Substitutions in an antibody Fv directed at a DUF2007 domain-containing protein

The target was a bacterial DUF2007 domain-containing protein.

Target sequence: MKRIFTGPSLEAKRLCAELMEIGIRPVERSDHNSSVMGGFTASIPDQVMLFITEEQFEKAAPIINAFMQEQQG

Starting Fv, numbered sequentially along each chain: VH: EVQLVQSGAEVKKPGASVKVSCEASGYTFTDHDMNWVRQATGQGPEWMGWMDPATGDTGYAQKFQGRVTLTGDTSISTAYMELSSLRSEDTAVYYCAREYNLGNFLIGNGFDLWGRGTLVTVSS VL: DIVMTQSPSILSASVGDRVTITCRASQTISNFLAWYQQKPAEAPKLLIYKVSNLHSGVPSRFSGSGSGTEFTLTISSLQPDDFGIYYCQQHGLSPSNFGQGTKVEIK

Backbone model:
């Protein structure tokens, strides 16, 4: 799994929505600590990591790049 | 100062393995993917693979699949590249390279920080 | 695997010249394309990311453009410090690949 994003959950949700339009559902993880508690969004800063497979990267790359340009203005 | 410090040059015989270390300082080791790139004399760089220090996840170039292992130790902010079954054509400078993060985005931005390289010489 | 082919292989130019280096991909790639400068006995240095964005500290005489299969690096007015080897790299498809390089020599 390739990590593509680390940041606020609102931005992560928007990126997920863009990728889901082309059939890609990113995996969400809290950090490198993979406890069951961590898997239930135990974090209190609002930070999430998003992952896709390497096989998905070719299809996802244009969407990710377009999303990055919109967020940077 | 932000830097990557690599282990020293190595001389190996064919069939041996080599493990090169890359210690990160001045930034949060787990925030960036670590990449490994080699460069033989007079040739362009050759990407070997990536490792995510936060998760331990890796991806390898097909050419090196089965011979390369990328790992990290977050307690000492150090990445490692191990290449097995060495041959003379593996003689090259091996670099660790950090992927540039653009805000919250961790991919597609190129490599903004490189180690100085580790010469690995494989001689028969 | 994607092949990134640079042209020319060697470029000799005078200080003040406009220099253009081309990178061609063997198939259409996304705009995840970077340019690097490498001086003798040094690691590559990032110049441009995502086709056209200058990395911090890179002089404004460097610019990048392109899409699809053809991308260019332009140096608007070549300076003595610009000699070295230039590489493109794509990140849009696995594996990530570099071009074979363009050596820029100052006359």
């Amino acid at each position: 799994m390739k990590r593509i994003f680390t940041g606020p959950s609102l931005e992560a949700k928007r990126l997920c929505a863009e990728l889901m339009e082309i059939g890609i559902r990113p995996v969400e993880r809290s950090d490198h600590n993979s406890s069951v508690m961590g898997g239930f969004t135990a974090s209190i800063p609002d930070q999430v990591m998003l992952f896709i497979t390497e096989e998905q990267f070719e299809k996802a790359a244009p969407i990710i790049n377009a999303f990055m340009q919109e967020q940077q203005g | 100062e932000v830097q990557l410090v690599q282990s020293g040059a190595e001389v190996k015989k064919p069939g041996a393995s080599v493990k090169v270390s890359c210690e990160a300082s001045g930034y949060t080791f787990t925030d960036h993917d670590m990449n490994w790139v080699r460069q033989a004399t007079g040739q362009g760089p050759e990407w070997m693979g990536w490792m995510d220090p936060a998760t331990g996840d890796t991806g390898y170039a097909q050419k090196f699949q089965g011979r390369v292992t990328l790992t990290g130790d977050t307690s000492i902010s150090t990445a490692y590249m191990e290449l097995s079954s060495l041959r003379s054509e593996d003689t090259a400078v091996y670099y660790c390279a950090r992927e540039y993060n653009l805000g919250n985005f961790l991919i597609g931005n190129g490599f903004d920080l490189w180690g100085r390289g580790t010469l690995v010489t494989v001689s028969s | 695997d994607i092949v990134m082919t640079q042209s020319p292989s060697i470029l000799s130019a005078s200080v003040g010249d406009r220099v253009t280096i081309t990178c061609r991909a063997s198939q259409t790639i996304s705009n995840f394309l970077a340019w690097y400068q490498q001086k003798p006995a040094e690691a590559p240095k990032l110049l441009i990311y995502k086709v056209s964005n200058l990395h911090s500290g890179v002089p404004s005489r460097f610019s990048g453009s392109g899409s699809g299969t053809e991308f260019t690096l332009t140096i608007s007015s070549l300076q003595p410090d610009d000699f070295g080897i230039y590489y493109c790299q794509q990140h849009g498809l696995s594996p990530s690949n570099f071009g074979q390089g363009t050596k820029v020599e100052i006359k």

Nothing here was measured; every structure and every effect on binding is a computed prediction.

Trial 1. Heavy-chain Asn109Leu replaced a CDR-H3 residue that only grazed target Met68. With it applied, predicted binding was enhanced over the starting design, and the variant became the incumbent. Leu109 packed against Met68, and light-chain Lys50 gained a hydrogen bond to target Asn65. A nonpolar side chain probably suited the methionine better than an amide did.

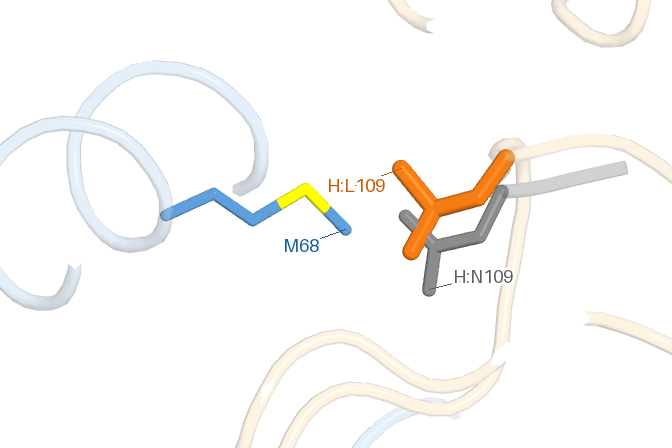
Heavy-chain Asn109Leu beside target Met68, with the old side chain gray, the new one orange and the target blue. In every panel, a dashed line is a polar contact in that particular model; the text counts only contacts that most of the models share.

Trial 2. Heavy-chain Leu102Phe altered a CDR-H3 residue that lay against target Met68 and Gln72. Introducing it left predicted affinity about unchanged, and the incumbent stood. Phe102 touched Met68 but not Gln72, suggesting that the larger ring found no extra surface to cover.

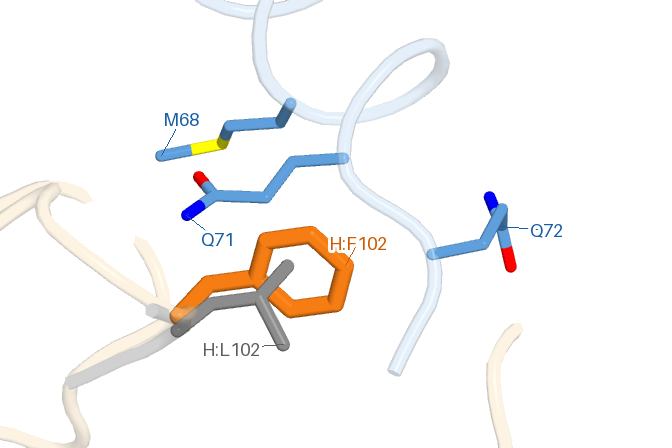
Heavy-chain Leu102Phe with target Met68, Gln71 and Gln72.

Trial 3. Light-chain Pro95Thr changed a CDR-L3 residue with no persistent target contact. In predicted binding, the variant was superior to the incumbent and replaced it. Thr95 also lacked a persistent contact, and heavy-chain Trp50 stopped packing against target Glu54. The contacts did not explain the gain, although removing proline may have let the loop settle differently.

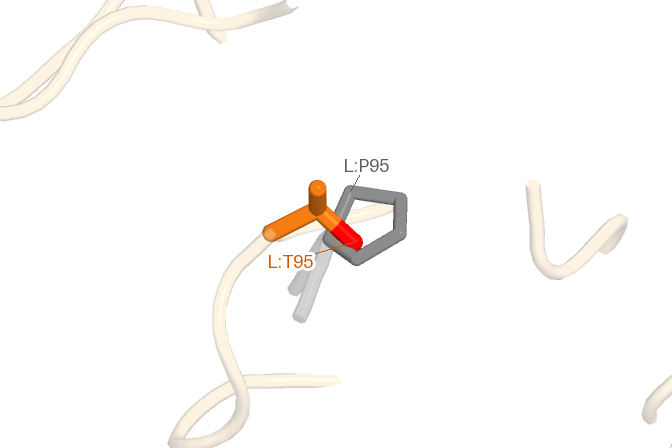
Light-chain Pro95Thr, with no target residue near enough to draw.

Trial 4. Heavy-chain Asp52Leu replaced a CDR-H2 residue that formed a salt bridge with target Arg3. The variant was predicted to bind far worse and was discarded. Leu52 rested against target Arg3 and Phe51, and heavy-chain Asp57 gained a salt bridge to target Arg29. However, heavy-chain Thr30, Thr55 and Leu102 lost their respective contacts with target Arg3, Phe51 and Met68. Nonpolar packing apparently could not replace the charge pairing with Arg3.

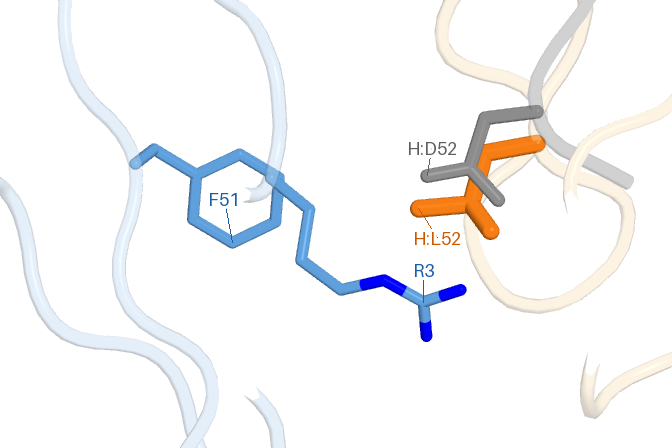
Heavy-chain Asp52Leu with target Arg3 and Phe51.

Trial 5. Heavy-chain Phe105Asn replaced a CDR-H3 ring that sat among target Phe5, Leu15, Ile64, Phe67, Met68 and Gln71. With it applied, predicted binding was greatly reduced, and the incumbent stood. The variant could not be placed reliably on the target, so its contacts were unknown. A small polar amide was probably a poor match for this largely hydrophobic pocket between strand and helices.

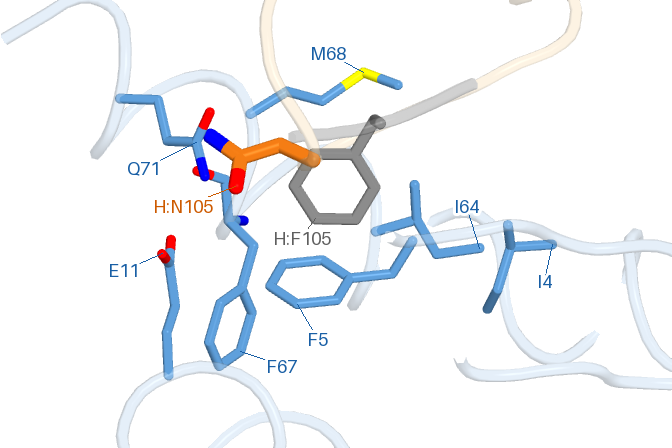
Heavy-chain Phe105Asn laid onto the incumbent's pose, with target residues including Phe5, Ile64, Phe67 and Met68.

Trial 6. Light-chain Leu93Asn changed a CDR-L3 residue that touched target Phe57. Introducing it decreased predicted affinity, and it was not kept. Asn93 lay against target Glu58 instead. Heavy-chain Trp50 and Ile107 gained contacts with target Glu54 and Ile64, respectively, while heavy-chain Phe105 lost target Leu15. The likely cost was the loss of nonpolar cover for Phe57.

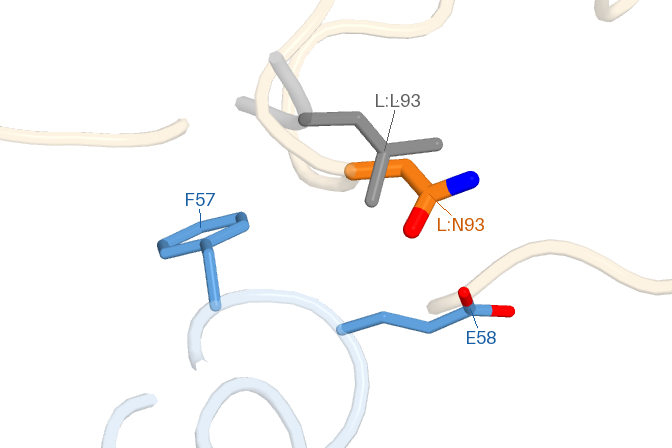
Light-chain Leu93Asn with target Phe57 and Glu58.

Trial 7. Heavy-chain Phe105Trp enlarged the ring in the pocket around target Phe5 and Phe67. In modelled binding, the variant was inferior to the incumbent and was dropped. Trp105 retained the hydrophobic partners, reached target Ile4 and hydrogen-bonded to target Gln71. These contacts did not explain the decline, but the indole may have been too bulky to fit without strain.

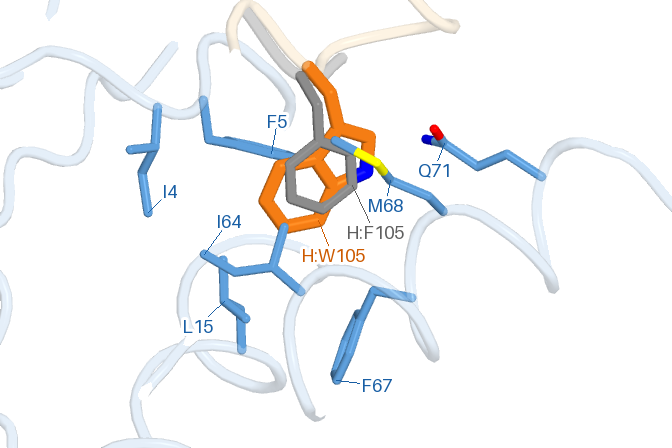
Heavy-chain Phe105Trp with target residues including Ile4, Phe5, Phe67 and Gln71.

Trial 8. Light-chain Ser94Arg replaced a CDR-L3 residue resting against target Glu54. The variant was predicted to bind worse, so serine stayed. Arg94 kept that contact and added packing and a salt bridge with target Glu55. The cost of ordering and desolvating a long charged side chain possibly outweighed the new pairing.

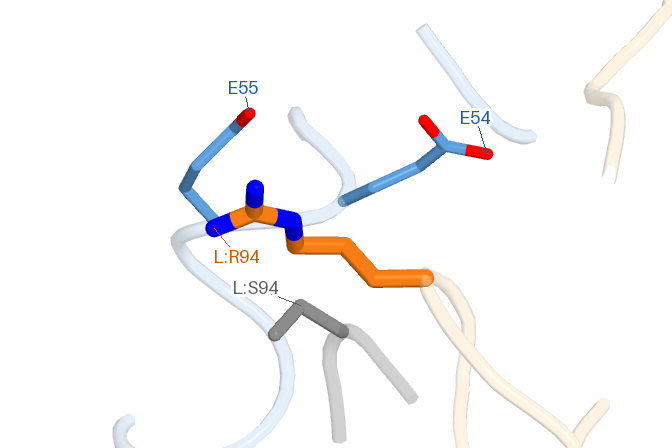
Light-chain Ser94Arg with target Glu54 and Glu55.

Trial 9. Heavy-chain Phe105Ser put a small hydroxyl side chain in place of the ring lodged among target Phe5, Phe67 and their neighbours. With it applied, expected binding was greatly reduced, and the incumbent stood. Ser105 touched only target Met68 and, through a hydrogen bond, Gln71. Heavy-chain Ile107 exchanged target Lys2 for Ile64, and light-chain Lys50 lost target Met68. Together with the asparagine and tryptophan variants, this suggested that the pocket preferred a hydrophobic group of about phenylalanine's size.

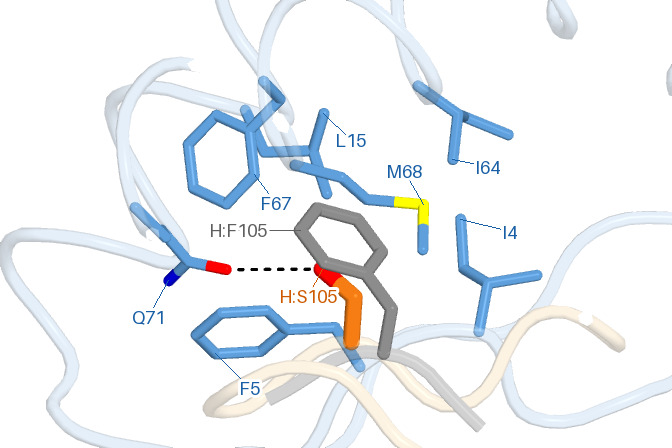
Heavy-chain Phe105Ser with target residues including Phe5, Phe67, Met68 and Gln71.

Trial 10. Heavy-chain Thr30Val altered a CDR-H1 residue whose backbone hydrogen-bonded to target Arg3. Introducing it left computed affinity about the same, and it was not adopted. The bond persisted, and heavy-chain Ile107 gained contact with target Ile64. A main-chain interaction presumably depended little on the choice between similarly shaped side chains.

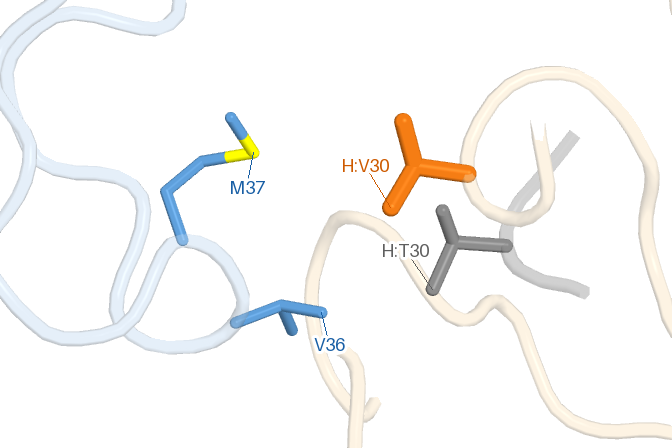
Heavy-chain Thr30Val with target Val36 and Met37.

Trial 11. Heavy-chain Asp52Ser exchanged the carboxylate paired with target Arg3 for a hydroxyl. In predicted binding, the variant was inferior to the incumbent and was set aside. Ser52 hardly reached Arg3, although heavy-chain Asp33 and Glu99 gained salt bridges to target Arg3 and Lys2, respectively. These may have softened the loss relative to leucine, but both variants pointed to a preference for negative charge at this position.

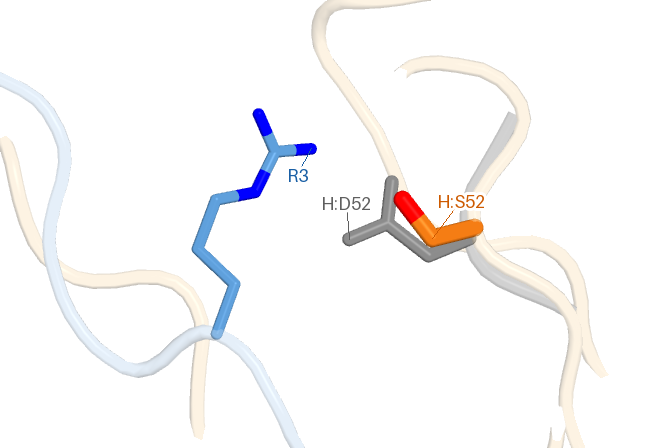
Heavy-chain Asp52Ser with target Arg3.

Trial 12. Heavy-chain Gly108Ser added a side chain at a CDR-H3 position without a lasting target contact. The variant was predicted to bind better and became the incumbent. Ser108 made no lasting contact either. Heavy-chain Ile107 gained target Ile64 and lost Lys2, while heavy-chain Thr30 and Thr55 lost target Arg3 and Phe51, respectively. These shifts offered no clear explanation, though serine may have restricted the loop to a favorable shape.

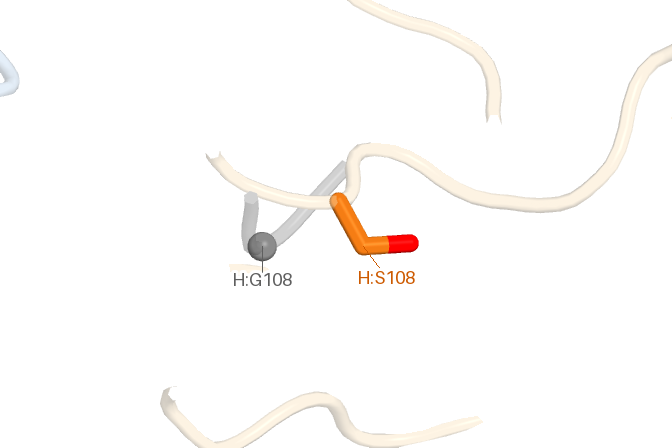
Heavy-chain Gly108Ser, with no target residue near enough to draw.

Trial 13. Heavy-chain Asn104Leu replaced a CDR-H3 residue that lay along target Phe5, Thr6 and Gly7, paired its backbone with that of Thr6 and hydrogen-bonded to target Glu11. With it applied, predicted binding was reduced, and asparagine stayed. Leu104 kept the backbone bond and the Phe5 contact but lost the rest. The amide probably mattered because it could donate a hydrogen bond to Glu11, which a leucine side chain cannot.

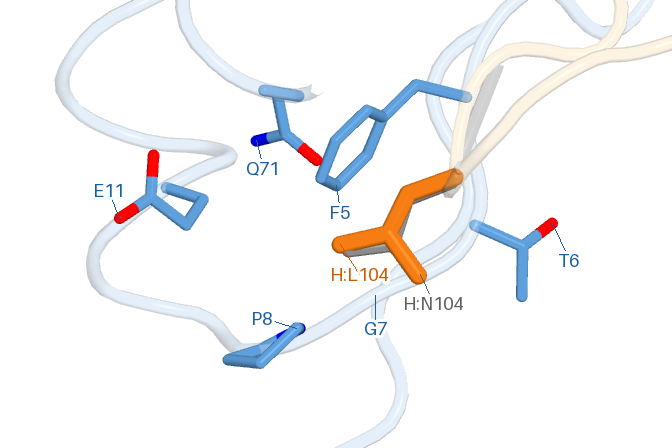
Heavy-chain Asn104Leu with target residues including Phe5, Thr6, Gly7 and Glu11.

Trial 14. Heavy-chain Asp57Tyr changed a CDR-H2 residue that brushed target Phe51. Introducing it decreased modelled affinity, and the incumbent stood. Tyr57 packed against Phe51, and heavy-chain Thr30 and Thr55 regained target Arg3 and Phe51, respectively. However, heavy-chain Phe105 lost target Leu15 and Ile64, so the added contacts may have come at the expense of its seating in the pocket.

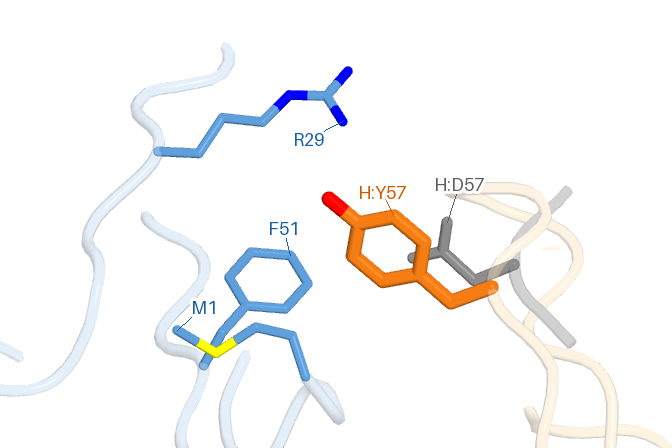
Heavy-chain Asp57Tyr with target Met1, Arg29 and Phe51.

Trial 15. Light-chain Phe32Asp replaced a CDR-L1 ring that lay against target Phe57, Asn65 and Met68. In predicted binding, the variant was far inferior to the incumbent and was discarded. No dependable bound arrangement emerged. A short, charged side chain was probably ill suited to this mostly nonpolar helical face.

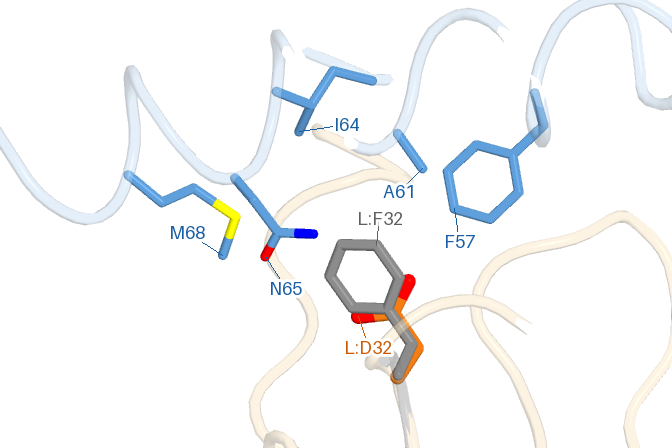
Light-chain Phe32Asp laid onto the incumbent's pose, with target Phe57, Ala61, Ile64, Asn65 and Met68.

Trial 16. Heavy-chain Leu106Val shortened a CDR-H3 residue that lay along target Arg3 to Thr6, with backbone hydrogen bonds to target Lys2 and Ile4. The variant was predicted to bind better and became the incumbent. Val106 kept the backbone pairing with Ile4 and the packing from Arg3 to Phe5, but lost Lys2 and Thr6. Heavy-chain Thr30 and Thr55 regained target Arg3 and Phe51, respectively. Beta-branched valine favors an extended backbone, which may have steadied the pairing with the target strand.

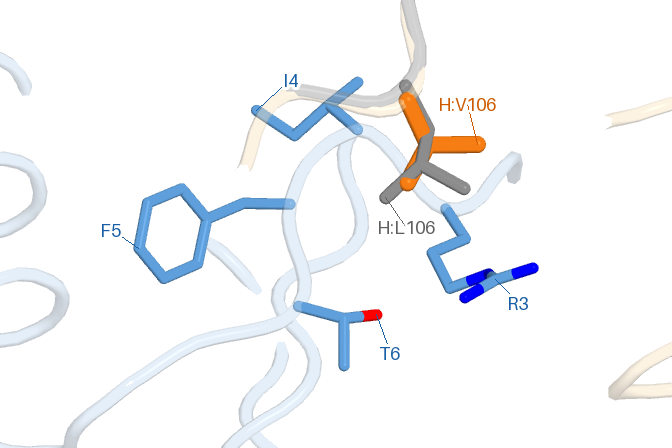
Heavy-chain Leu106Val with target Arg3, Ile4, Phe5 and Thr6.

The best design overall carried heavy-chain Leu106Val, Gly108Ser and Asn109Leu with light-chain Pro95Thr. It was predicted to bind far better than the starting design, and its interface was modelled with confidence.

Final sequence: VH: EVQLVQSGAEVKKPGASVKVSCEASGYTFTDHDMNWVRQATGQGPEWMGWMDPATGDTGYAQKFQGRVTLTGDTSISTAYMELSSLRSEDTAVYYCAREYNLGNFVISLGFDLWGRGTLVTVSS VL: DIVMTQSPSILSASVGDRVTITCRASQTISNFLAWYQQKPAEAPKLLIYKVSNLHSGVPSRFSGSGSGTEFTLTISSLQPDDFGIYYCQQHGLSTSNFGQGTKVEIK

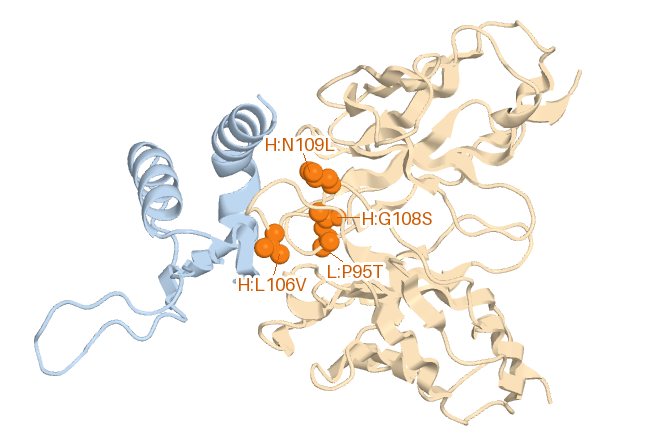
The final complex, with the target pale blue, the binder pale orange and the side chains that differ from the start as orange spheres.

Against this target, the predictions favored a CDR-H3 that paired its backbone with target Ile4 and Thr6 and filled the adjacent hydrophobic pocket. Among the residues tried, this meant heavy-chain Asn104 to bond with target Glu11, Phe105 in the pocket and the beta-branched Val106 along the strand. The helical face around target Phe57 and Met68 was best covered by nonpolar side chains, supplied by heavy-chain Ile107 and Leu109 and light-chain Phe32 and Leu93, although Ile107 was never varied. Target Arg3 was best met by the acidic heavy-chain Asp52, while heavy-chain Asp33, also never varied, paired with target Lys2. Heavy-chain Ser108 and light-chain Thr95 were favored without lasting target contacts, possibly through loop shape.

The predictions disfavored small polar residues or a larger ring at heavy-chain 105, polar or charged replacements at light-chain 32 and 93, and removal of the acid at heavy-chain 52 or the amide at heavy-chain 104. They also disfavored arginine at light-chain 94 and tyrosine at heavy-chain 57, where larger side chains added contacts yet lowered expected affinity.